# Shaping a nanobody against a polysaccharide lyase beta-sandwich domain

## The target and its site

The target is a polysaccharide lyase beta-sandwich domain-containing protein from Streptobacillus moniliformis, and the sequence used here may represent just one of its domains. The binder is a nanobody (VHH) of 119 residues. All structures and outcomes below are computed predictions, and none has been tested by experiment.

Target sequence: MKRLDNVAHIIKKDNILAINSWKSDKLYFDGIEINNEISLIRKVNGTNVSLTIADPNHRLSEAKIVLDGYYTSKDLPVINKNNKTIITFKLDKNGMSKTINLIKK

Starting nanobody: EVQLQESGGGLVQAGGSLRLSCAASGRTSSINNVGWFRQAPGKEREFVAEIILEFGITYYADSVKGRFTISRDNAKNTVYLQMNSLKPEDTAVYYCAAQTSDDGNTMYWGQGTQVTVSS

Structure prediction before any mutation:
Amino acid sequence: MKRLDNVAHIIKKDNILAINSWKSDKLYFDGIEINNEISLIRKVNGTNVSLTIADPNHRLSEAKIVLDGYYTSKDLPVINKNNKTIITFKLDKNGMSKTINLIKK
Amino acid sequence: EVQLQESGGGLVQAGGSLRLSCAASGRTSSINNVGWFRQAPGKEREFVAEIILEFGITYYADSVKGRFTISRDNAKNTVYLQMNSLKPEDTAVYYCAAQTSDDGNTMYWGQGTQVTVSS
């Protein structure tokens, strides 16, 4: 477990990364850039990558995630530029976490 | 074809405790996450707690942090919501919900269980 004071709690084990971000405008770790107070779980299985994002206190109507490298997704459009993948999606204020499935190029 | 069944609701005095259960059946191996929601009369349904089954990562609404605990048994078929230090404002119908890893657009809901907290 890796702890960044007033920013996030980070757990990385095997193929899973979990980030619980708090009070940060921007957090970068392990090829993932996130803005604002969200929670994120990345699971990796070969070229298949899933991201699960949560905003349990309805602070956001949308989230922006930037990944190092290029990914595609059948779930939503992504932007691939300058060796980054930019993902923007809406969050359901009364919903559970959202999972996005990606394929790494 | 995931079916969810809540139990454990009831009437309790303020300061008391209840434990809700959400039993899953059907295609349970595909469940990625399970959550609890509640709806009080005249209000919108609101998020309470969620567990992501991988790692057992949990999330809570600010209004219940420190009082409620979501957990699962090792068989992964039942998720619990332990509710401590209950307040009259926790009175609501509580629903469990689940999503599957193969279809993140479908949310499966239980029928709901009533929790009433008297002063």

Residues are numbered sequentially along each chain, without an antibody numbering scheme.

The site combines strands and loops. The target's strands present hydrophobic residues such as Ile16, Ile41 and Ala54 alongside polar ones such as Ser39, Lys43 and Thr99. Its loops contribute Pro56 and the stretch from Lys93 to Ser97, which includes Met96.

Each step applies one or more mutations to the working design, meaning the best design so far, and compares the result with it.

## Step 1: F55K

Phe55, in the binder's CDR2, rests against target Lys13 and Ile16. When F55K replaces its ring with a positively charged side chain, the predicted grip on the target loosens greatly.

The variant has no reliable placement on the target, so its contacts cannot be read. A plausible reason is that lysine gives up the aromatic cover over Ile16 while bringing a positive charge near Lys13. The starting nanobody remains the working design.

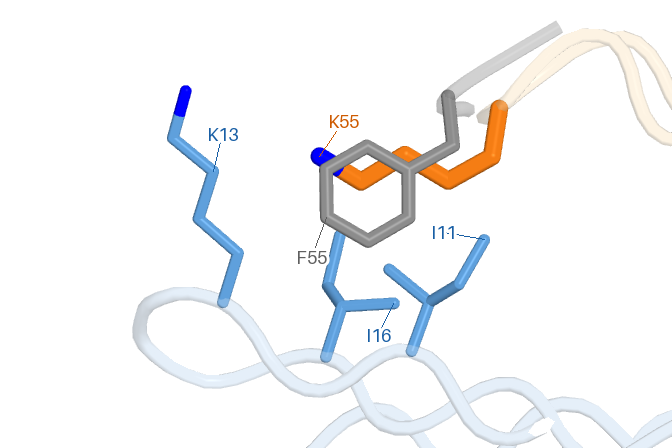
F55K near target Ile11, Lys13 and Ile16, with the old side chain in gray, the new one in orange and target residues in blue. Only one of the repeated predictions is pictured each time, with dashes for its possible hydrogen bonds; the discussion ignores those that don't recur across predictions.

## Step 2: N32Y/Q99A

Binder Asn32, in CDR1, only grazes target Lys43, Thr52 and Thr99, while binder Gln99, in CDR3, lies against target Met96. Predicted affinity with N32Y/Q99A is severely compromised.

No dependable binding arrangement emerges. Tyrosine may crowd the interface, and alanine may be too short to reach Met96, but this pair alone cannot separate the two effects. Neither mutation is kept.

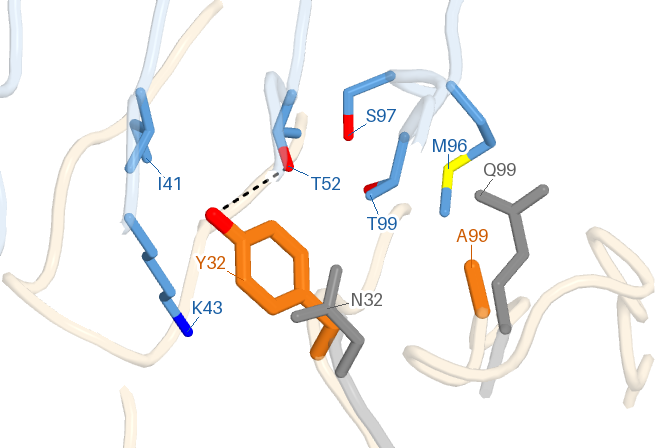
N32Y/Q99A with target Ile41, Lys43, Thr52, Met96, Ser97 and Thr99.

## Step 3: E50S/I57A

Both positions are in CDR2. Binder Glu50 sits against target Met96 and Ser97 and hydrogen-bonds to Ser97, including its backbone, while binder Ile57 touches target Ile41. According to the prediction, E50S/I57A makes the binder far worse at holding the target.

The complex is too uncertain to interpret. Both replacements are shorter, so they could weaken a polar anchor and a hydrophobic contact at once. The pair is dropped.

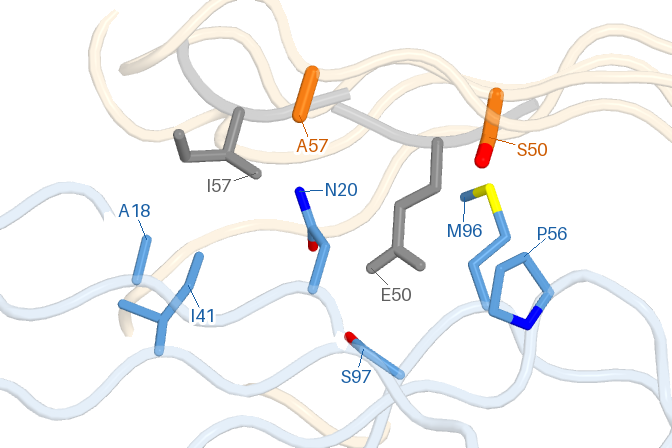
E50S/I57A with target Ala18, Asn20, Ile41, Pro56, Met96 and Ser97.

## Step 4: N32Y

Here N32Y stands alone, replacing the binder asparagine that brushes target Lys43, Thr52 and Thr99. The modelled grip becomes much looser.

Again the binder finds no convincing position. N32Y is therefore damaging by itself, and step 2 says little about Q99A. A light contact does not imply spare room, and the tyrosine ring is probably too bulky here. Asn32 stays.

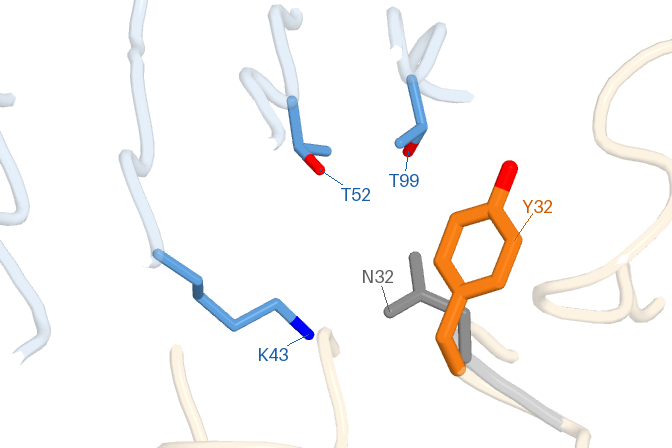
N32Y, with the variant laid onto the earlier design's pose, near target Lys43, Thr52 and Thr99.

## Step 5: G35N

Binder Gly35, in CDR1, makes only marginal contact with target Met96. G35N adds a polar side chain where there was none, and the expected affinity falls sharply.

The prediction does not settle on a trustworthy complex. The empty space beside glycine may be what lets Met96 nestle against the nanobody, in which case asparagine would obstruct it. The mutation is discarded.

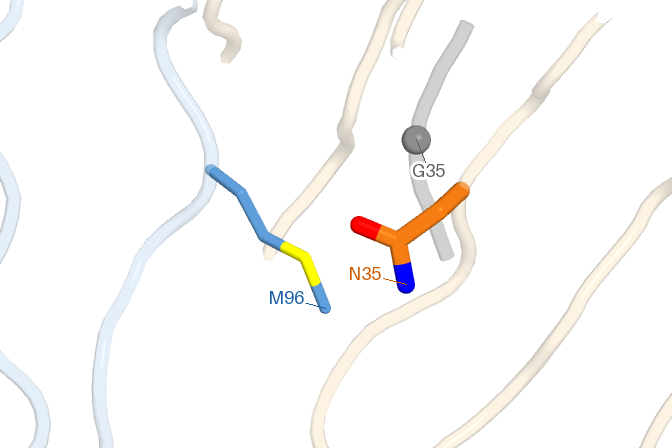
G35N beside target Met96.

## Step 6: G35T

G35T puts a smaller, beta-branched residue at the same glycine on the edge of target Met96. The binder is predicted to be far worse at holding the target.

Its placement is again uncertain. Two differently shaped side chains give the same result, which suggests a shortage of room, although glycine could also matter to the nanobody's own conformation. Gly35 stays.

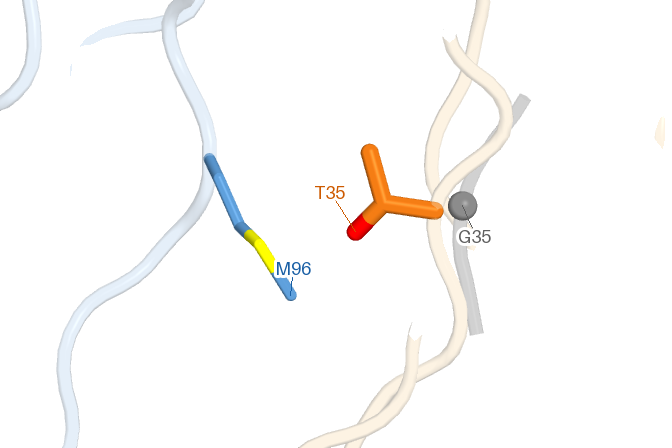
G35T beside target Met96.

## Step 7: S101G

Binder Ser101, in CDR3, has no persistent contact with the target. S101G removes its side chain, and the predicted grip tightens.

Gly101 makes no lasting contact either. Elsewhere, binder Gln99 gains a hydrogen bond to the backbone of target Ser97, and binder Glu54 loses its contact with target Ile16. Glycine allows backbone angles that other residues disfavor, so it may let CDR3 settle more comfortably. S101G enters the working design.

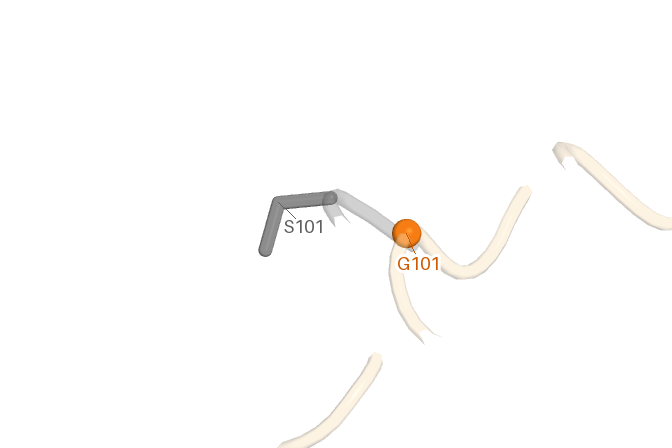
S101G, with no target residue close enough to be drawn.

## Step 8: V34M

Binder Val34, in CDR1, lies just within reach of target Met96. With the longer, more flexible side chain of V34M, computed affinity improves.

Met34 is still only in faint contact with Met96, and the changes appear around it. Binder Asn33 trades its earlier hydrogen bond to target Ser97 for one to that residue's backbone, and binder Asn105 gains a bond to the backbone of target Thr99. Binder Asp62 loses contact with target Asn57, and binder Gln99 no longer leans on Met96.

The benefit seems indirect, perhaps arising from altered packing within the nanobody that repositions its loops. The working design now carries V34M/S101G.

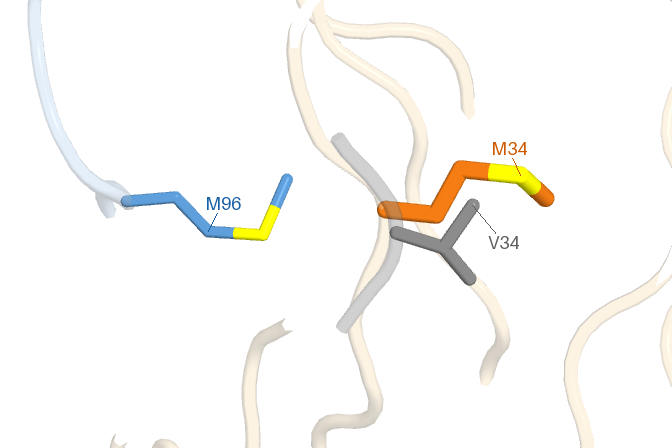
V34M near target Met96.

## Step 9: E54R

Binder Glu54, in CDR2, lies alongside target Lys43 and forms a salt bridge with it. E54R reverses the charge and, according to the prediction, makes the binder worse at holding the target.

Arg54 now places a positive charge close to Lys43. Exchanging attraction for repulsion is the likely cause, and binder Asp62 regaining contact with target Asn57 does not make up for it. Glu54 is retained.

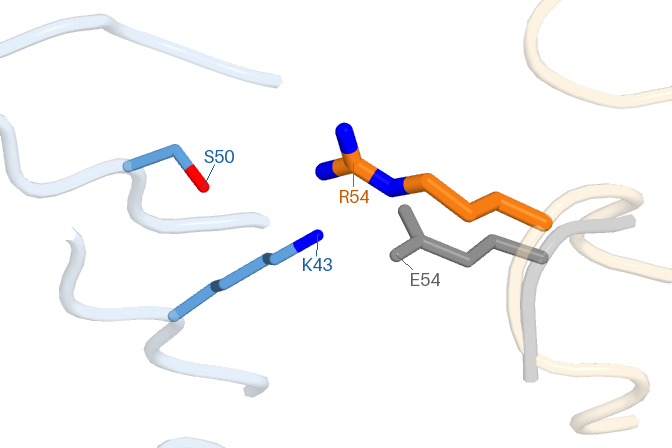
E54R with target Lys43 and Ser50.

## Step 10: E50D

Binder Glu50 touches target Met96 and Ser97 and makes hydrogen bonds to the latter. E50D keeps the negative charge but shortens the side chain by one carbon. The predicted grip is greatly loosened.

Asp50 preserves the hydrogen bonds and the Met96 contact, but no longer fits snugly against Ser97. Binder Asn33 adds a bond to Ser97, binder Phe47 meets target Gly95 as Phe37 leaves it, and binder Ile52 reaches target Thr52.

These shifts do not clearly explain so large a loss. Possibly the shorter side chain keeps its bonds only by drawing the interface into a poorer fit. E50D is rejected.

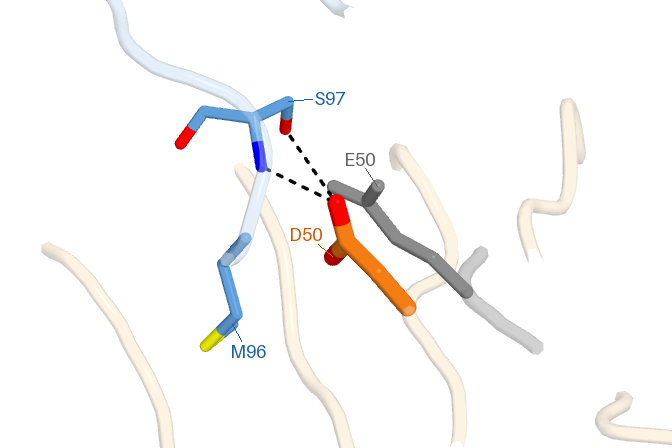
E50D with target Met96 and Ser97.

## Step 11: E50I

E50I substitutes a branched hydrocarbon for the binder glutamate that meets target Met96 and bonds to Ser97. Modelled affinity is heavily compromised.

No credible bound arrangement is found. Isoleucine might seem a natural neighbor for methionine, but its side chain cannot form hydrogen bonds and probably leaves Ser97 short of a polar partner. The working design is unchanged.

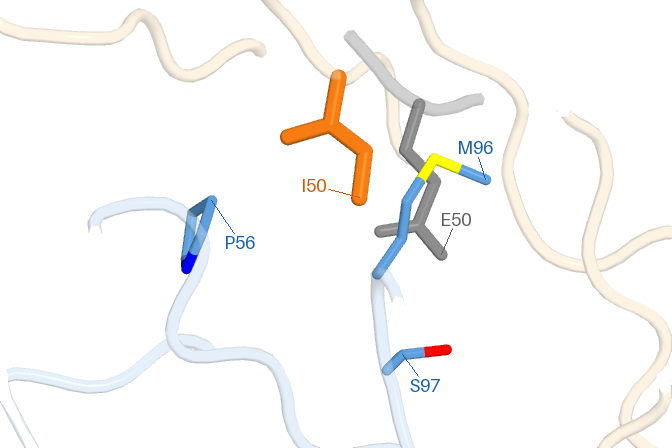
E50I with target Pro56, Met96 and Ser97.

## Step 12: S29F

Binder Ser29, in CDR1, does not consistently touch the target. According to the prediction, S29F leaves the binder about as good at holding the target as before.

Phe29 forms no stable contact either. A large hydrophobic ring presumably offers little when it has no surface to cover. The mutation is not carried forward.

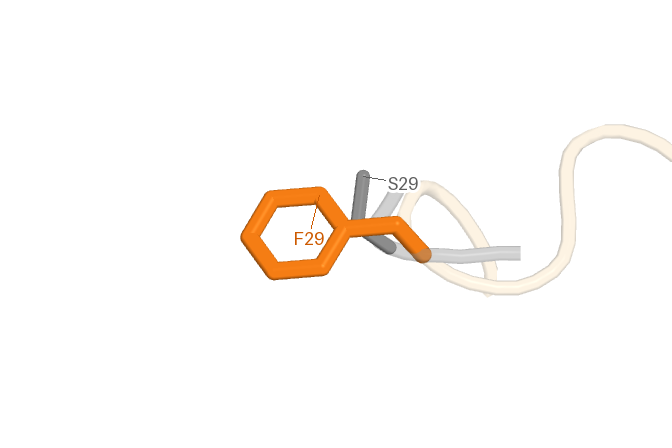
S29F, with no target residue near enough to be shown.

## Step 13: E50I/E54Y

This pair replaces two binder glutamates: Glu50, which engages target Met96 and Ser97, and Glu54, which pairs with target Lys43. With E50I/E54Y, the computed grip is far looser.

The binder cannot be placed with confidence. E50I already causes a large predicted loss alone, so we learn only that E54Y does not rescue it. Both glutamates stay.

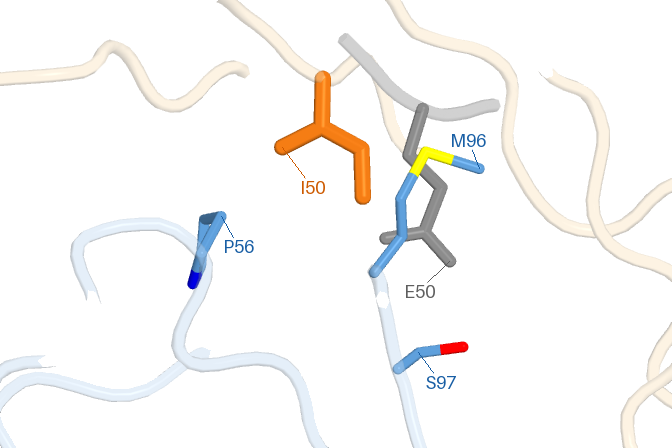
The E50I mutation of this pair, with target Pro56, Met96 and Ser97.

## Step 14: E50S

E50S, on its own this time, puts a short hydroxyl side chain in place of the binder glutamate at target Met96 and Ser97. Predicted affinity drops steeply.

Ser50 still touches Met96 but loses the contact and hydrogen bonds with Ser97. Binder Asn33 exchanges its bond to the Ser97 backbone for another to the same residue, and binder Phe37 loses target Gly95.

Aspartate, isoleucine and serine all fare much worse at this position, suggesting that it needs both the reach and the polar end of glutamate. E50S is set aside.

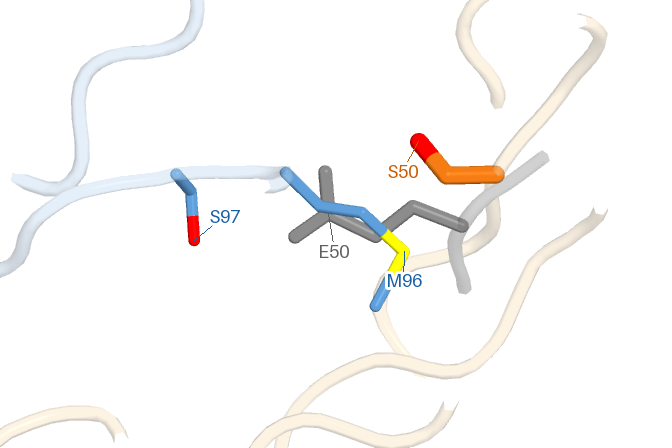
E50S with target Met96 and Ser97.

## Step 15: I57V

Binder Ile57 rests on target Ile41, and I57V trims it by one carbon. The binder is predicted to be neither appreciably better nor worse at holding the target.

Val57 maintains the Ile41 contact, so either branched hydrophobic residue appears sufficient. Whether alanine would do remains unknown, since I57A appears only alongside E50S. The working design keeps Ile57.

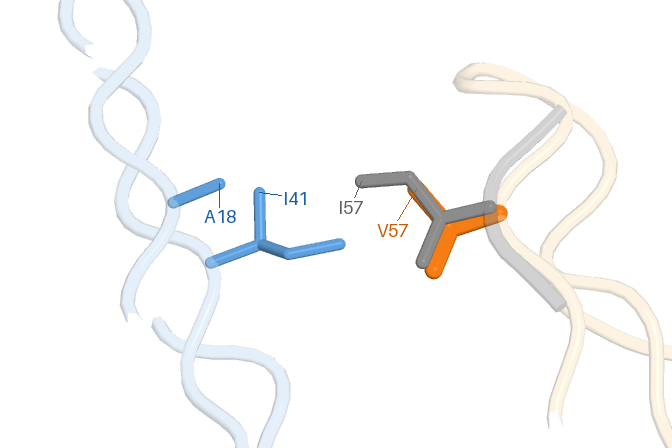
I57V with target Ala18 and Ile41.

## Step 16: I52S

Binder Ile52, in CDR2, also presses against target Ile41. I52S makes this residue small and polar, and the expected grip weakens greatly.

The variant yields no well-defined complex. Serine probably leaves a gap in the hydrophobic cover over Ile41, and it may also support the CDR2 loop less well. Ile52 is retained.

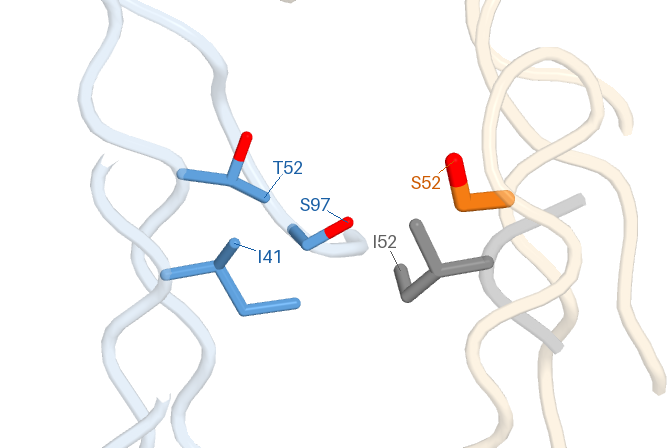
I52S with target Ile41, Thr52 and Ser97.

## Step 17: Q99M/M107Q

In the binder's CDR3, Gln99 hydrogen-bonds to the backbone of target Ser97, and Met107 lies against target Met96. Q99M/M107Q swaps the two residue types, and predicted affinity improves.

Met99 gives up the hydrogen bond but nestles against target Met96 and Lys98. Gln107 contacts target Gly95 and Met96 and bonds to the backbones of Asn94 and Met96. Binder Phe37 loses its Gly95 contact.

The swap plausibly matches each side chain to its surroundings, with methionine beside Met96 and the hydrocarbon stem of Lys98, and an amide beside the loop's backbone. Neither mutation is tested alone, so the credit belongs to the pair. Both join the working design.

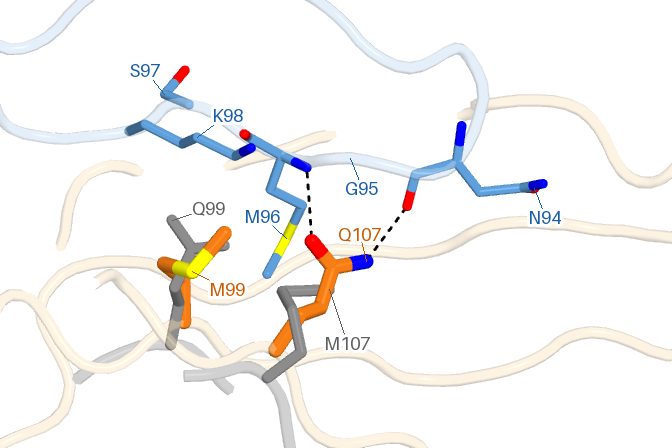
Q99M/M107Q with target Asn94, Gly95, Met96, Ser97 and Lys98.

## The resulting design

The best design overall carries V34M/Q99M/S101G/M107Q. It is predicted to bind far better than the starting nanobody, although confidence in its modelled interface is only moderate.

Final nanobody: EVQLQESGGGLVQAGGSLRLSCAASGRTSSINNMGWFRQAPGKEREFVAEIILEFGITYYADSVKGRFTISRDNAKNTVYLQMNSLKPEDTAVYYCAAMTGDDGNTQYWGQGTQVTVSS

Its framework also takes part: binder Phe37 touches target Asn94 and Met96, Glu44 forms a salt bridge with Lys93, Arg45 hydrogen-bonds to Asn94, and Phe47 meets Pro56 and His58. One possible weakness is the like-charge pairing of binder Asp103 with target Asp75. None of these positions is mutated here.

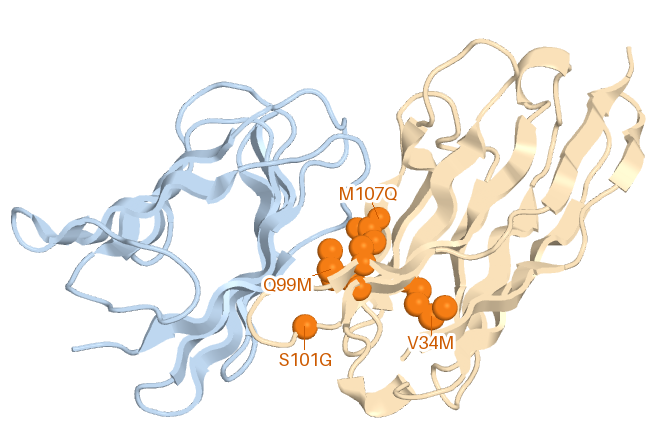
The final complex, with the target in pale blue, the binder in pale orange and side chains that differ from the start as orange spheres.

## What this target wants from a binder

The predictions favor a close fit to the target segment from Asn94 to Thr99, with hydrophobic contact around Met96 and hydrogen bonds to the backbone. On the binder, that means glutamate at position 50, glycine at 35, and Met99 together with Gln107, accompanied by backbone bonds from Asn33 and Asn105. Met34 and Gly101 appear to help indirectly.

Over target Ile16 and Ile41, they favor hydrophobic CDR2 residues: Phe55, Ile52, and isoleucine or valine at 57. Nearby, binder Tyr59 covers target Ser39, Ala54 and Pro56, and the negative charge of binder Glu54 complements target Lys43.

They disfavor a shorter or nonpolar replacement for binder Glu50, added bulk at 32 or 35, a small polar residue at 52, and positive charge at 54 or 55, where target lysines lie close.